# Shaping a nanobody against the protease Prp

The starting design is a 121-residue nanobody that sits against a helix and the neighbouring loop and strand of Prp, a ribosomal processing cysteine protease from Bacillota. Every structure and binding outcome here is computed, and none is measured.

Target: MVKVKVERSHKEIVTIKIFDHAGYADAGQDLVCAGVSSISVGMMNALDLLVPETCIFQLKEAYVEIKTKQSNEKTLLLLEGMLVQLKTLQESYSSYITINDQEV

Starting binder: QVQLVESGGGVVQPGRSLRLSCAASGFNSDIRWIGWYRQAPGKQRELVARIDLLLDTINYADSVKGRFTISRDNSKNTMYLQMNSLKPEDTAVYYCAARNKIGLYEPDDYWGQGTQVTVSS

Structure prediction before any mutation:
Amino acid sequence: MVKVKVERSHKEIVTIKIFDHAGYADAGQDLVCAGVSSISVGMMNALDLLVPETCIFQLKEAYVEIKTKQSNEKTLLLLEGMLVQLKTLQESYSSYITINDQEV
Amino acid sequence: QVQLVESGGGVVQPGRSLRLSCAASGFNSDIRWIGWYRQAPGKQRELVARIDLLLDTINYADSVKGRFTISRDNSKNTMYLQMNSLKPEDTAVYYCAARNKIGLYEPDDYWGQGTQVTVSS
């Protein structure tokens, strides 16, 4: 199951963590993992290109972390858009994706 | 192997111009942006200007907008920074930099060794 952890401070996203495998199919054939990776990789590139120097990324096997370094309106909008995309994918694959969104 | 070599730094008087060059070699299709950073003594390294190679857009730091122009000559694999109306606050070591696209693993950052720019009377 892919786990998405969203942390907020004063209602603003400060961290998105995405980790573990979906277990939908074997590695290389897992459509749920491919969907999550498309959203996360695409959004990290969008953040890097459109709002440079506002986020910190950590990537490793089955792990993505996006942290805000500077809070601004455009960066937060892109992160909310990322969350909308992840929730939309979860609606089609609810047994394979869990999303926890909490104030910290 | 990606290599970045800066040139064109020096000492100039305030209000004058200087042109920095960055010769790039070993680039592959994964490079997502190329640009200039600078670091003044006792300060953190900051973005000056960069070219996004996917969207073909250019980003400038607010402190240099209207004075500095970044450009690229693809035929020579060379990037330039034209610095006009130089101020003492522009004194720094200037670094050519590049980064791979973000994939499933940490992207590689590439840095030149830097070239000194000093703006003083």
């Amino acid at each position: 199951m892919v786990k998405v952890k969203v942390e907020r401070s004063h209602k603003e996203i400060v961290t998105i963590k995405i980790f573990d495998h979906a277990g939908y199919a074997d590695a290389g054939q897992d459509l749920v993992c491919a969907g999550v990776s498309s959203i996360s990789v695409g959004m990290m590139n969008a953040l890097d290109l459109l709002v440079p120097e506002t986020c910190i990324f950590q990537l490793k096997e089955a792990y993505v972390e996006i942290k805000t370094k500077q809070s601004n309106e455009k960066t937060l909008l892109l992160l909310e858009g990322m969350l909308v995309q992840l929730k939309t994918l979860q609606e089609s694959y609810s047994s394979y994706i869990t999303i926890n969104d909490q104030e910290v | 192997q990606v290599q970045l070599v800066e040139s064109g730094g020096g000492v100039v008087q305030p209000g004058r111009s200087l042109r920095l060059s960055c010769a790039a070699s070993g680039f592959n299709s994964d490079i997502r942006w190329i640009g200039w950073y600078r670091q003044a003594p006792g300060k953190q390294r900051e973005l000056v200007a960069r070219i996004d190679l996917l969207l073909d857009t250019i980003n400038y730091a607010d402190s240099v907008k209207g004075r500095f122009t970044i450009s690229r000559d693809n035929s020579k694999n060379t990037m330039y920074l034209q610095m006009n109306s130089l101020k003492p606050e522009d004194t720094a070591v200037y670094y050519c930099a590049a980064r791979n696209k973000i994939g499933l693993y940490e992207p590689d950052d590439y840095w030149g060794q830097g070239t000194q720019v000093t703006v003083s009377s």

Numbering runs sequentially along each chain, without an antibody scheme. Binder W33, R50 and R99 make polar contacts with target D48, while binder R32, D52, L54 and L55 gather around target L49. From the binder's CDR3 loop, I102 lies between the target's helix and strand, and framework residue Y37 hydrogen-bonds to target E53. Each step mutates the baseline, meaning the best design so far.

## Step 1: R32S, R99E, I102N, E106K

Is the nanobody a worse binder after R32S, R99E, I102N and E106K?

Prediction: Yes, it binds worse, and the start remains the baseline.

No reliable pose emerges. R99E puts a negative charge where the binder had a salt bridge to target D48, and I102N makes a hydrophobic contact polar. The other mutations replace hydrogen-bond partners of target N45 and L59. Any of these could contribute.

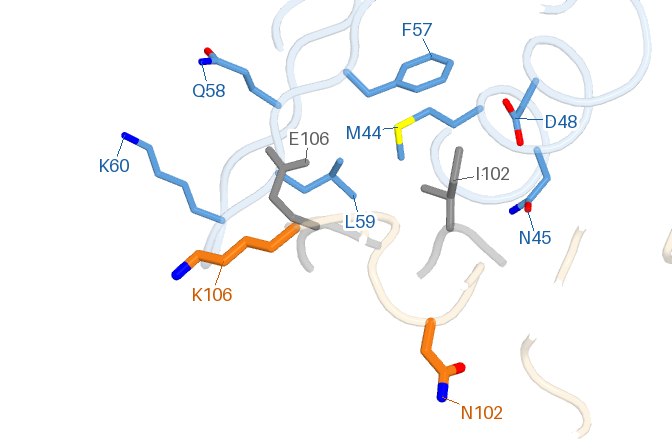
I102N and E106K, overlaid on the earlier pose near target M44, N45, D48 and F57 to K60, with old side chains gray, new ones orange and target residues blue. In every panel, a dashed line is a polar contact in that particular model; some don't hold up in repeat predictions, and the text doesn't count them.

## Step 2: P107I

Does P107I improve binding, or is it a liability?

Prediction: It improves binding greatly and enters the baseline.

The proline only grazes target L59, whereas isoleucine rests against both F57 and L59. Binder L104 also gains contact with target S37 and V41, although binder R32 and E106 lose hydrogen bonds. Better hydrophobic packing appears to outweigh those losses.

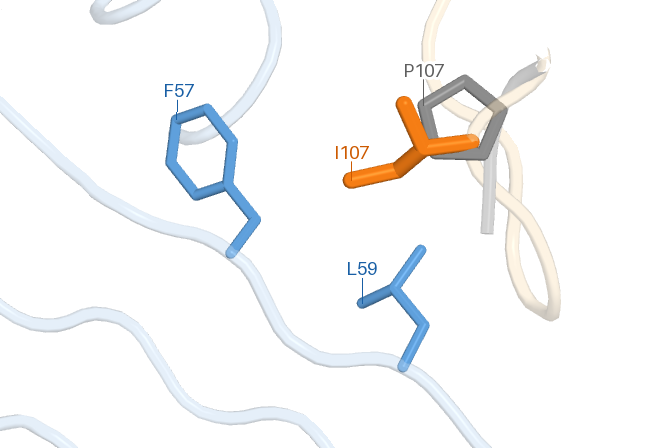
P107I beside target F57 and L59.

## Step 3: R50K, G103L

Do R50K and G103L favour or disfavour binding?

Prediction: They strongly disfavour it and are dropped.

Binder R50 hydrogen-bonds to the backbone of target D48 and leans on P52, while binder G103 skims target V41, M44 and L59. Lysine may lack arginine's reach, or leucine may crowd the helix, but the variant cannot be placed with confidence.

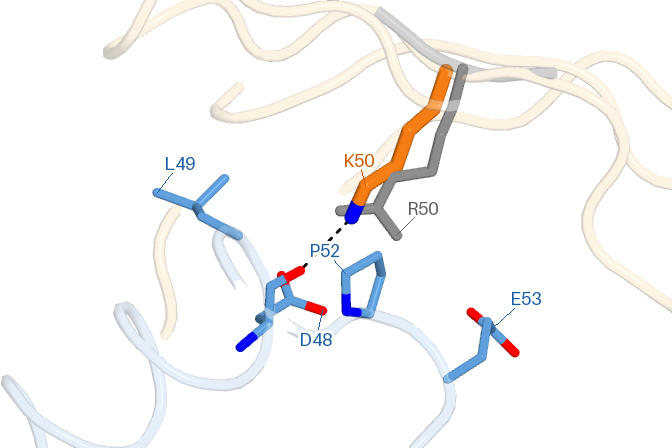
R50K with target D48, L49, P52 and E53.

## Step 4: D108Y

Does the D108Y variant bind more tightly than the baseline?

Prediction: No, binding is essentially unchanged, so the baseline stands.

Neither side chain at this CDR3 position keeps hold of the target. A salt bridge appears between binder R50 and target D48, without evident benefit.

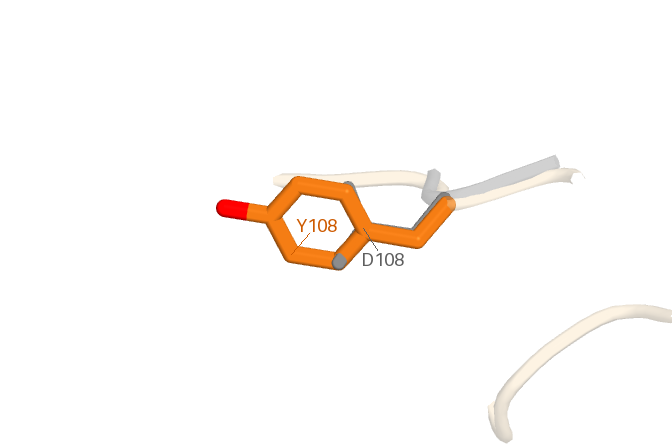
D108Y, with no target residue close enough to draw.

## Step 5: K101R, Y105E, E106G, D108Y

Do K101R, Y105E, E106G and D108Y weaken the interaction?

Prediction: No, it tightens, and all four are carried forward.

Binder positions 101 and 106 still only brush target N45 and L59, respectively, while 105 loses contact with target E61 and 108 stays clear. Elsewhere, binder R32 regains its hydrogen bond to target N45, and R50 forms a salt bridge with target D48. The loop may settle more comfortably, but no single mutation can take the credit.

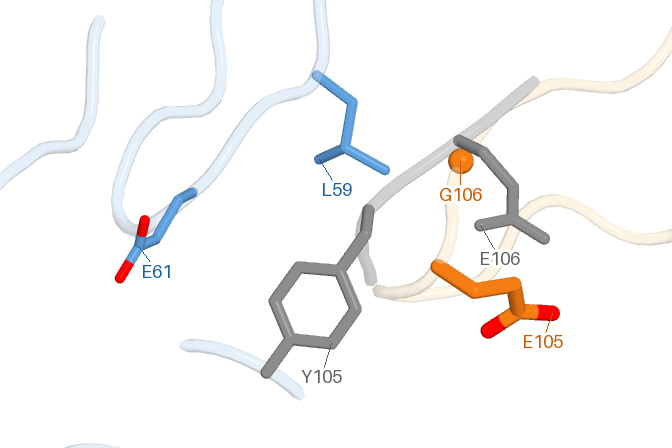
Y105E and E106G near target L59 and E61.

## Step 6: W33R, D52F, L104T, I107F

Is the nanobody a worse binder than the baseline after W33R, D52F, L104T and I107F?

Prediction: Yes, it binds far worse, and the set is discarded.

The replaced residues all touch the target: W33 at D48, D52 at L49, L104 at S37 and V41, and I107 at F57. With so much altered and no dependable pose, the cause cannot be narrowed down.

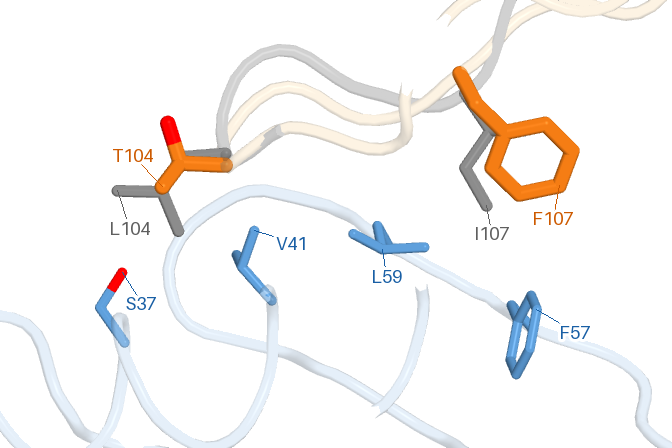
L104T and I107F with target S37, V41, F57 and L59.

## Step 7: D52N

Is D52N an improvement or a liability?

Prediction: It improves binding and joins the baseline.

Both side chains at this CDR2 position lie against target L49, and binder R32 loses its hydrogen bond to target N45, so the contacts do not explain the gain. A neutral amide is plausibly easier to bury beside leucine than a charged carboxylate.

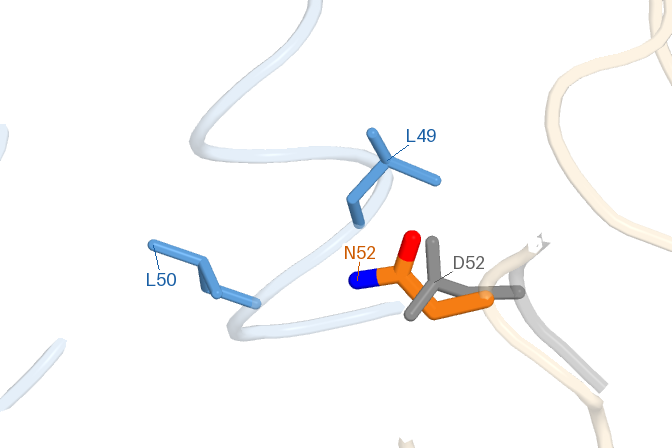
D52N beside target L49 and L50.

## Step 8: I31T

Does I31T favour or disfavour binding?

Prediction: It does neither, and I31 stays.

This CDR1 position makes no lasting contact with the target in either form, which probably explains why a smaller, more polar side chain matters little.

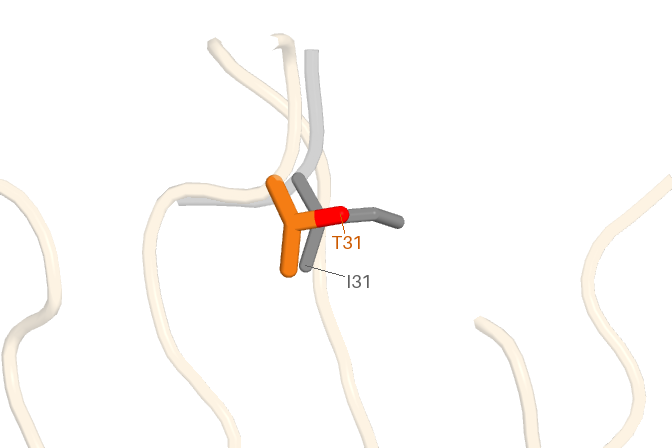
I31T, with no target residue within drawing range.

## Step 9: G106I

Does the G106I variant bind more tightly than the baseline?

Prediction: No, binding is weaker, and glycine is retained.

Despite its bulk, isoleucine has only the glancing contact with target L59 that glycine has. Its branched side chain may restrict CDR3 while adding no useful packing.

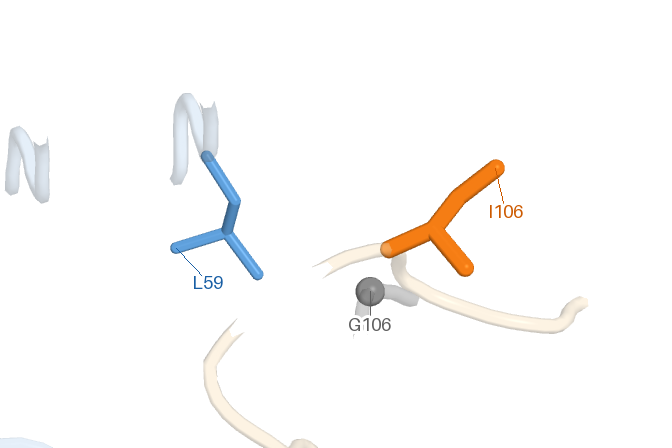
G106I near target L59.

## Step 10: I102N, I107W

Do I102N and I107W weaken the interaction?

Prediction: Yes, severely, and neither is kept.

Binder I102 nestles against target M44, D48 and F57, with a backbone hydrogen bond to N45. Asparagine holds none of these contacts. Binder W107 moves onto that same patch and leaves target L59, while binder R50 loses touch with target P52. The large ring apparently cannot stand in for both isoleucines.

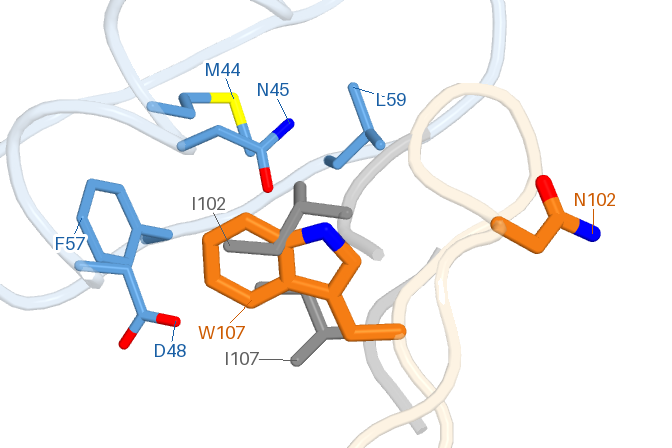
I107W and I102N with target M44, N45, D48, F57 and L59.

## Step 11: W33H

Is the nanobody a worse binder after W33H?

Prediction: Yes, it binds far worse, so W33 remains.

Histidine keeps both the hydrogen bond to target D48 and the contact with L49, leaving the loss unexplained by contacts alone. Tryptophan's larger ring may bury more surface or brace neighbouring binder side chains.

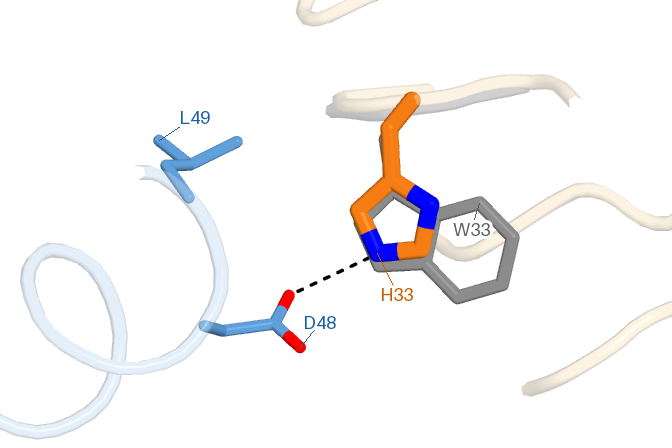
W33H beside target D48 and L49.

## Step 12: R50H, R101Q, I102S, I107L

Do R50H, R101Q, I102S and I107L improve binding, or are they a liability?

Prediction: They are a major liability and are set aside.

The variant finds no trustworthy pose. Histidine is unlikely to preserve binder R50's salt bridge to target D48, and serine offers little to replace I102 against target M44 and F57. The mutations at 101, near target N45, and 107, on the target's strand, may also contribute.

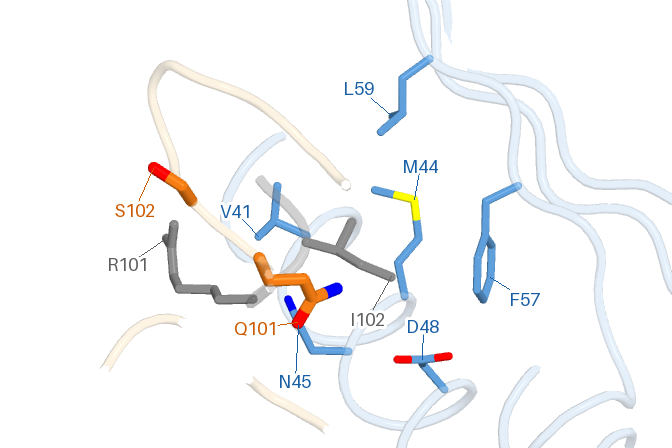
I102S and R101Q, overlaid on the earlier pose with target V41, M44, N45, D48, F57 and L59.

## Step 13: I107L, Y108P

Do I107L and Y108P favour or disfavour binding?

Prediction: They strongly disfavour it, and the baseline holds.

Again the pose is uncertain. Leucine may fit target F57 and L59 less well than isoleucine does. Binder Y108 has no stable target contact, but proline there could distort the adjoining backbone.

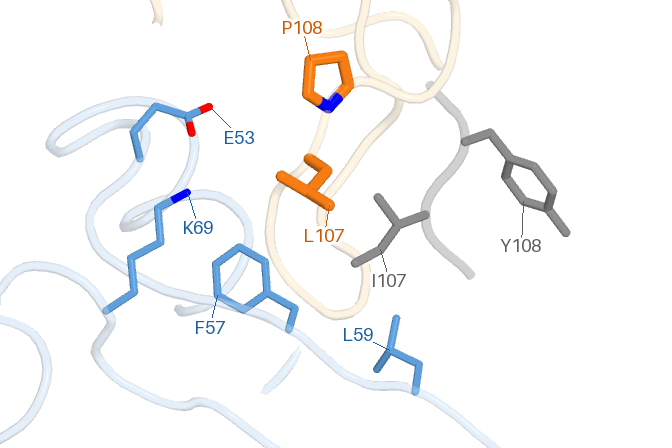
I107L and Y108P, overlaid on the earlier pose with target E53, F57, L59 and K69.

## Step 14: R32M

Does the R32M variant bind more tightly than the baseline?

Prediction: No, binding is essentially unchanged, and R32 stays.

Methionine rests on target L49 as arginine does, although binder N59 loses contact with target P52. This suggests that the charge at this CDR1 position is dispensable.

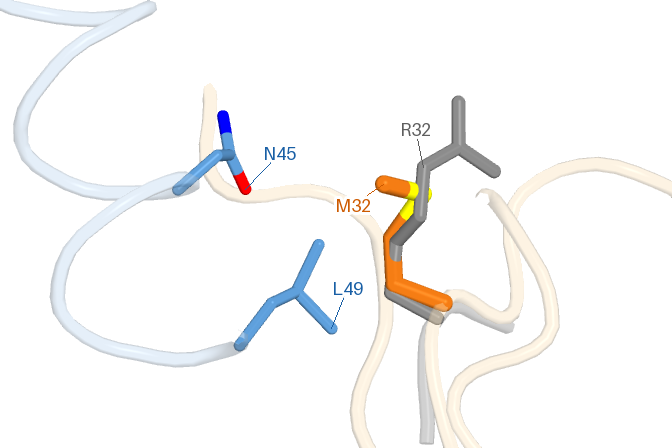
R32M beside target N45 and L49.

## Step 15: N52S

Does N52S weaken the interaction?

Prediction: No, it is essentially unaffected, and the baseline keeps N52.

The shorter serine scarcely reaches target L49, but binder L55 now lies against target L49 and L50, perhaps compensating. Like step 7, this fits a preference for a small, neutral residue here.

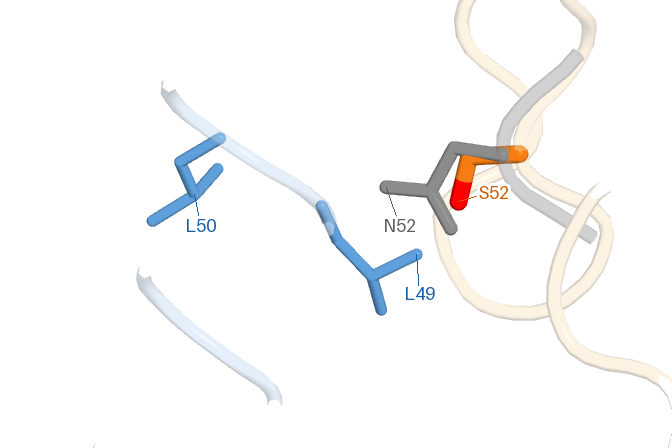
N52S beside target L49 and L50.

## Step 16: G103T, D109T

Is the nanobody a worse binder after G103T and D109T?

Prediction: No, it binds better, and both mutations are adopted.

Binder T103 only skims target V41 and L59, as glycine does, and position 109 makes no sustained contact. The contacts reveal neither why the pair helps nor which mutation matters.

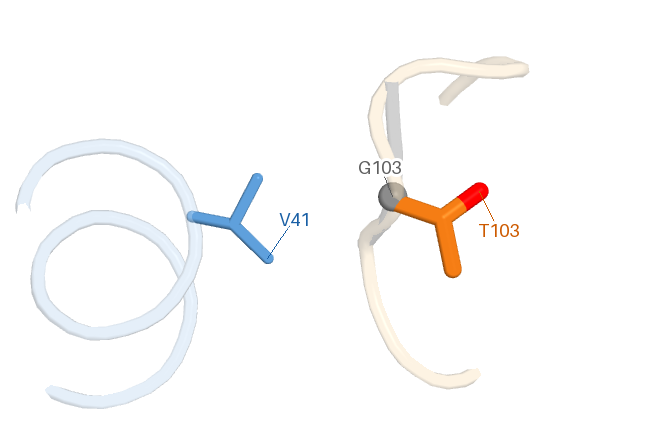
G103T near target V41.

## Step 17: G106D

Does G106D improve binding, or is it a liability?

Prediction: It is a liability, so G106 stays.

Contact with target L59 remains marginal. Since both hydrophobic isoleucine and charged aspartate fare worse, glycine's small size or backbone freedom is probably what suits this position.

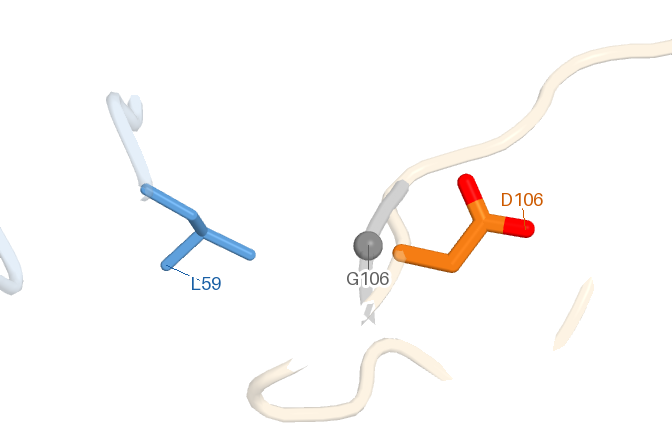
G106D near target L59.

## Step 18: T103N, I107L

Do T103N and I107L favour or disfavour binding?

Prediction: They strongly disfavour it and are not adopted.

Binder position 103 still only brushes target V41 and L59. Leucine at 107 keeps target F57 but loses L59, a plausible cost even though binder I102 gains packing with target N45 and binder L104 with S37. Leucine is never tested alone, so its role remains an inference.

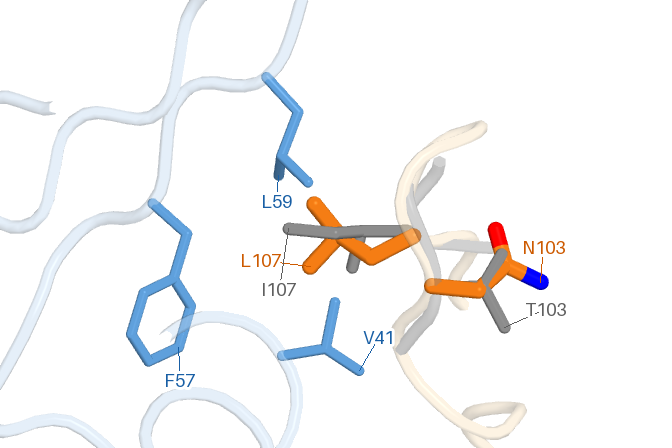
I107L and T103N with target V41, F57 and L59.

## The final design and what Prp wants

The best design comes from step 16 and is predicted to bind far better than the start. It carries D52N, K101R, G103T, Y105E, E106G, P107I, D108Y and D109T.

Final binder: QVQLVESGGGVVQPGRSLRLSCAASGFNSDIRWIGWYRQAPGKQRELVARINLLLDTINYADSVKGRFTISRDNSKNTMYLQMNSLKPEDTAVYYCAARNRITLEGIYTYWGQGTQVTVSS

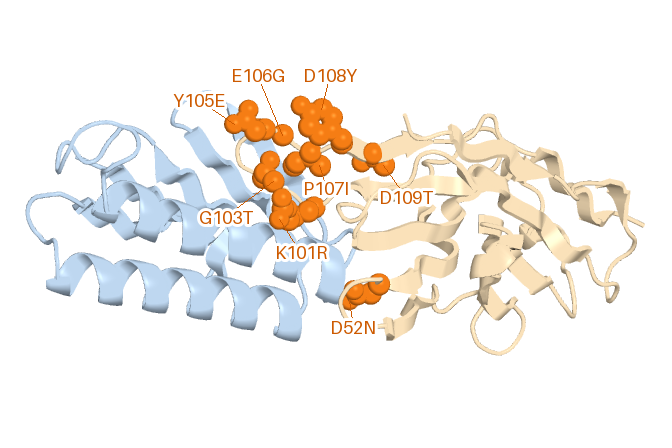
The final complex, with the target pale blue, the binder pale orange and side chains that differ from the start as orange spheres.

The predictions favour hydrophobic CDR3 side chains across the target's helix and strand: I102 against target M44 and F57, I107 against F57 and L59, and L104 against V41. Around target D48, they favour keeping the binder's large W33 ring and its positively charged R50 and R99. Binder Y37, L47 and N59 cover the target loop at P52 and E53, though these are never mutated.

Beside target L49, a small neutral residue is preferred at binder position 52, and glycine suits 106. Positions 31, 32 and 108 each tolerate the single mutation tried. The clearest things to avoid are histidine at 33 and isoleucine or aspartate at 106. Every variant that replaces R50, R99, I102 or I107 is also predicted to bind worse, although that evidence comes only from combined mutations.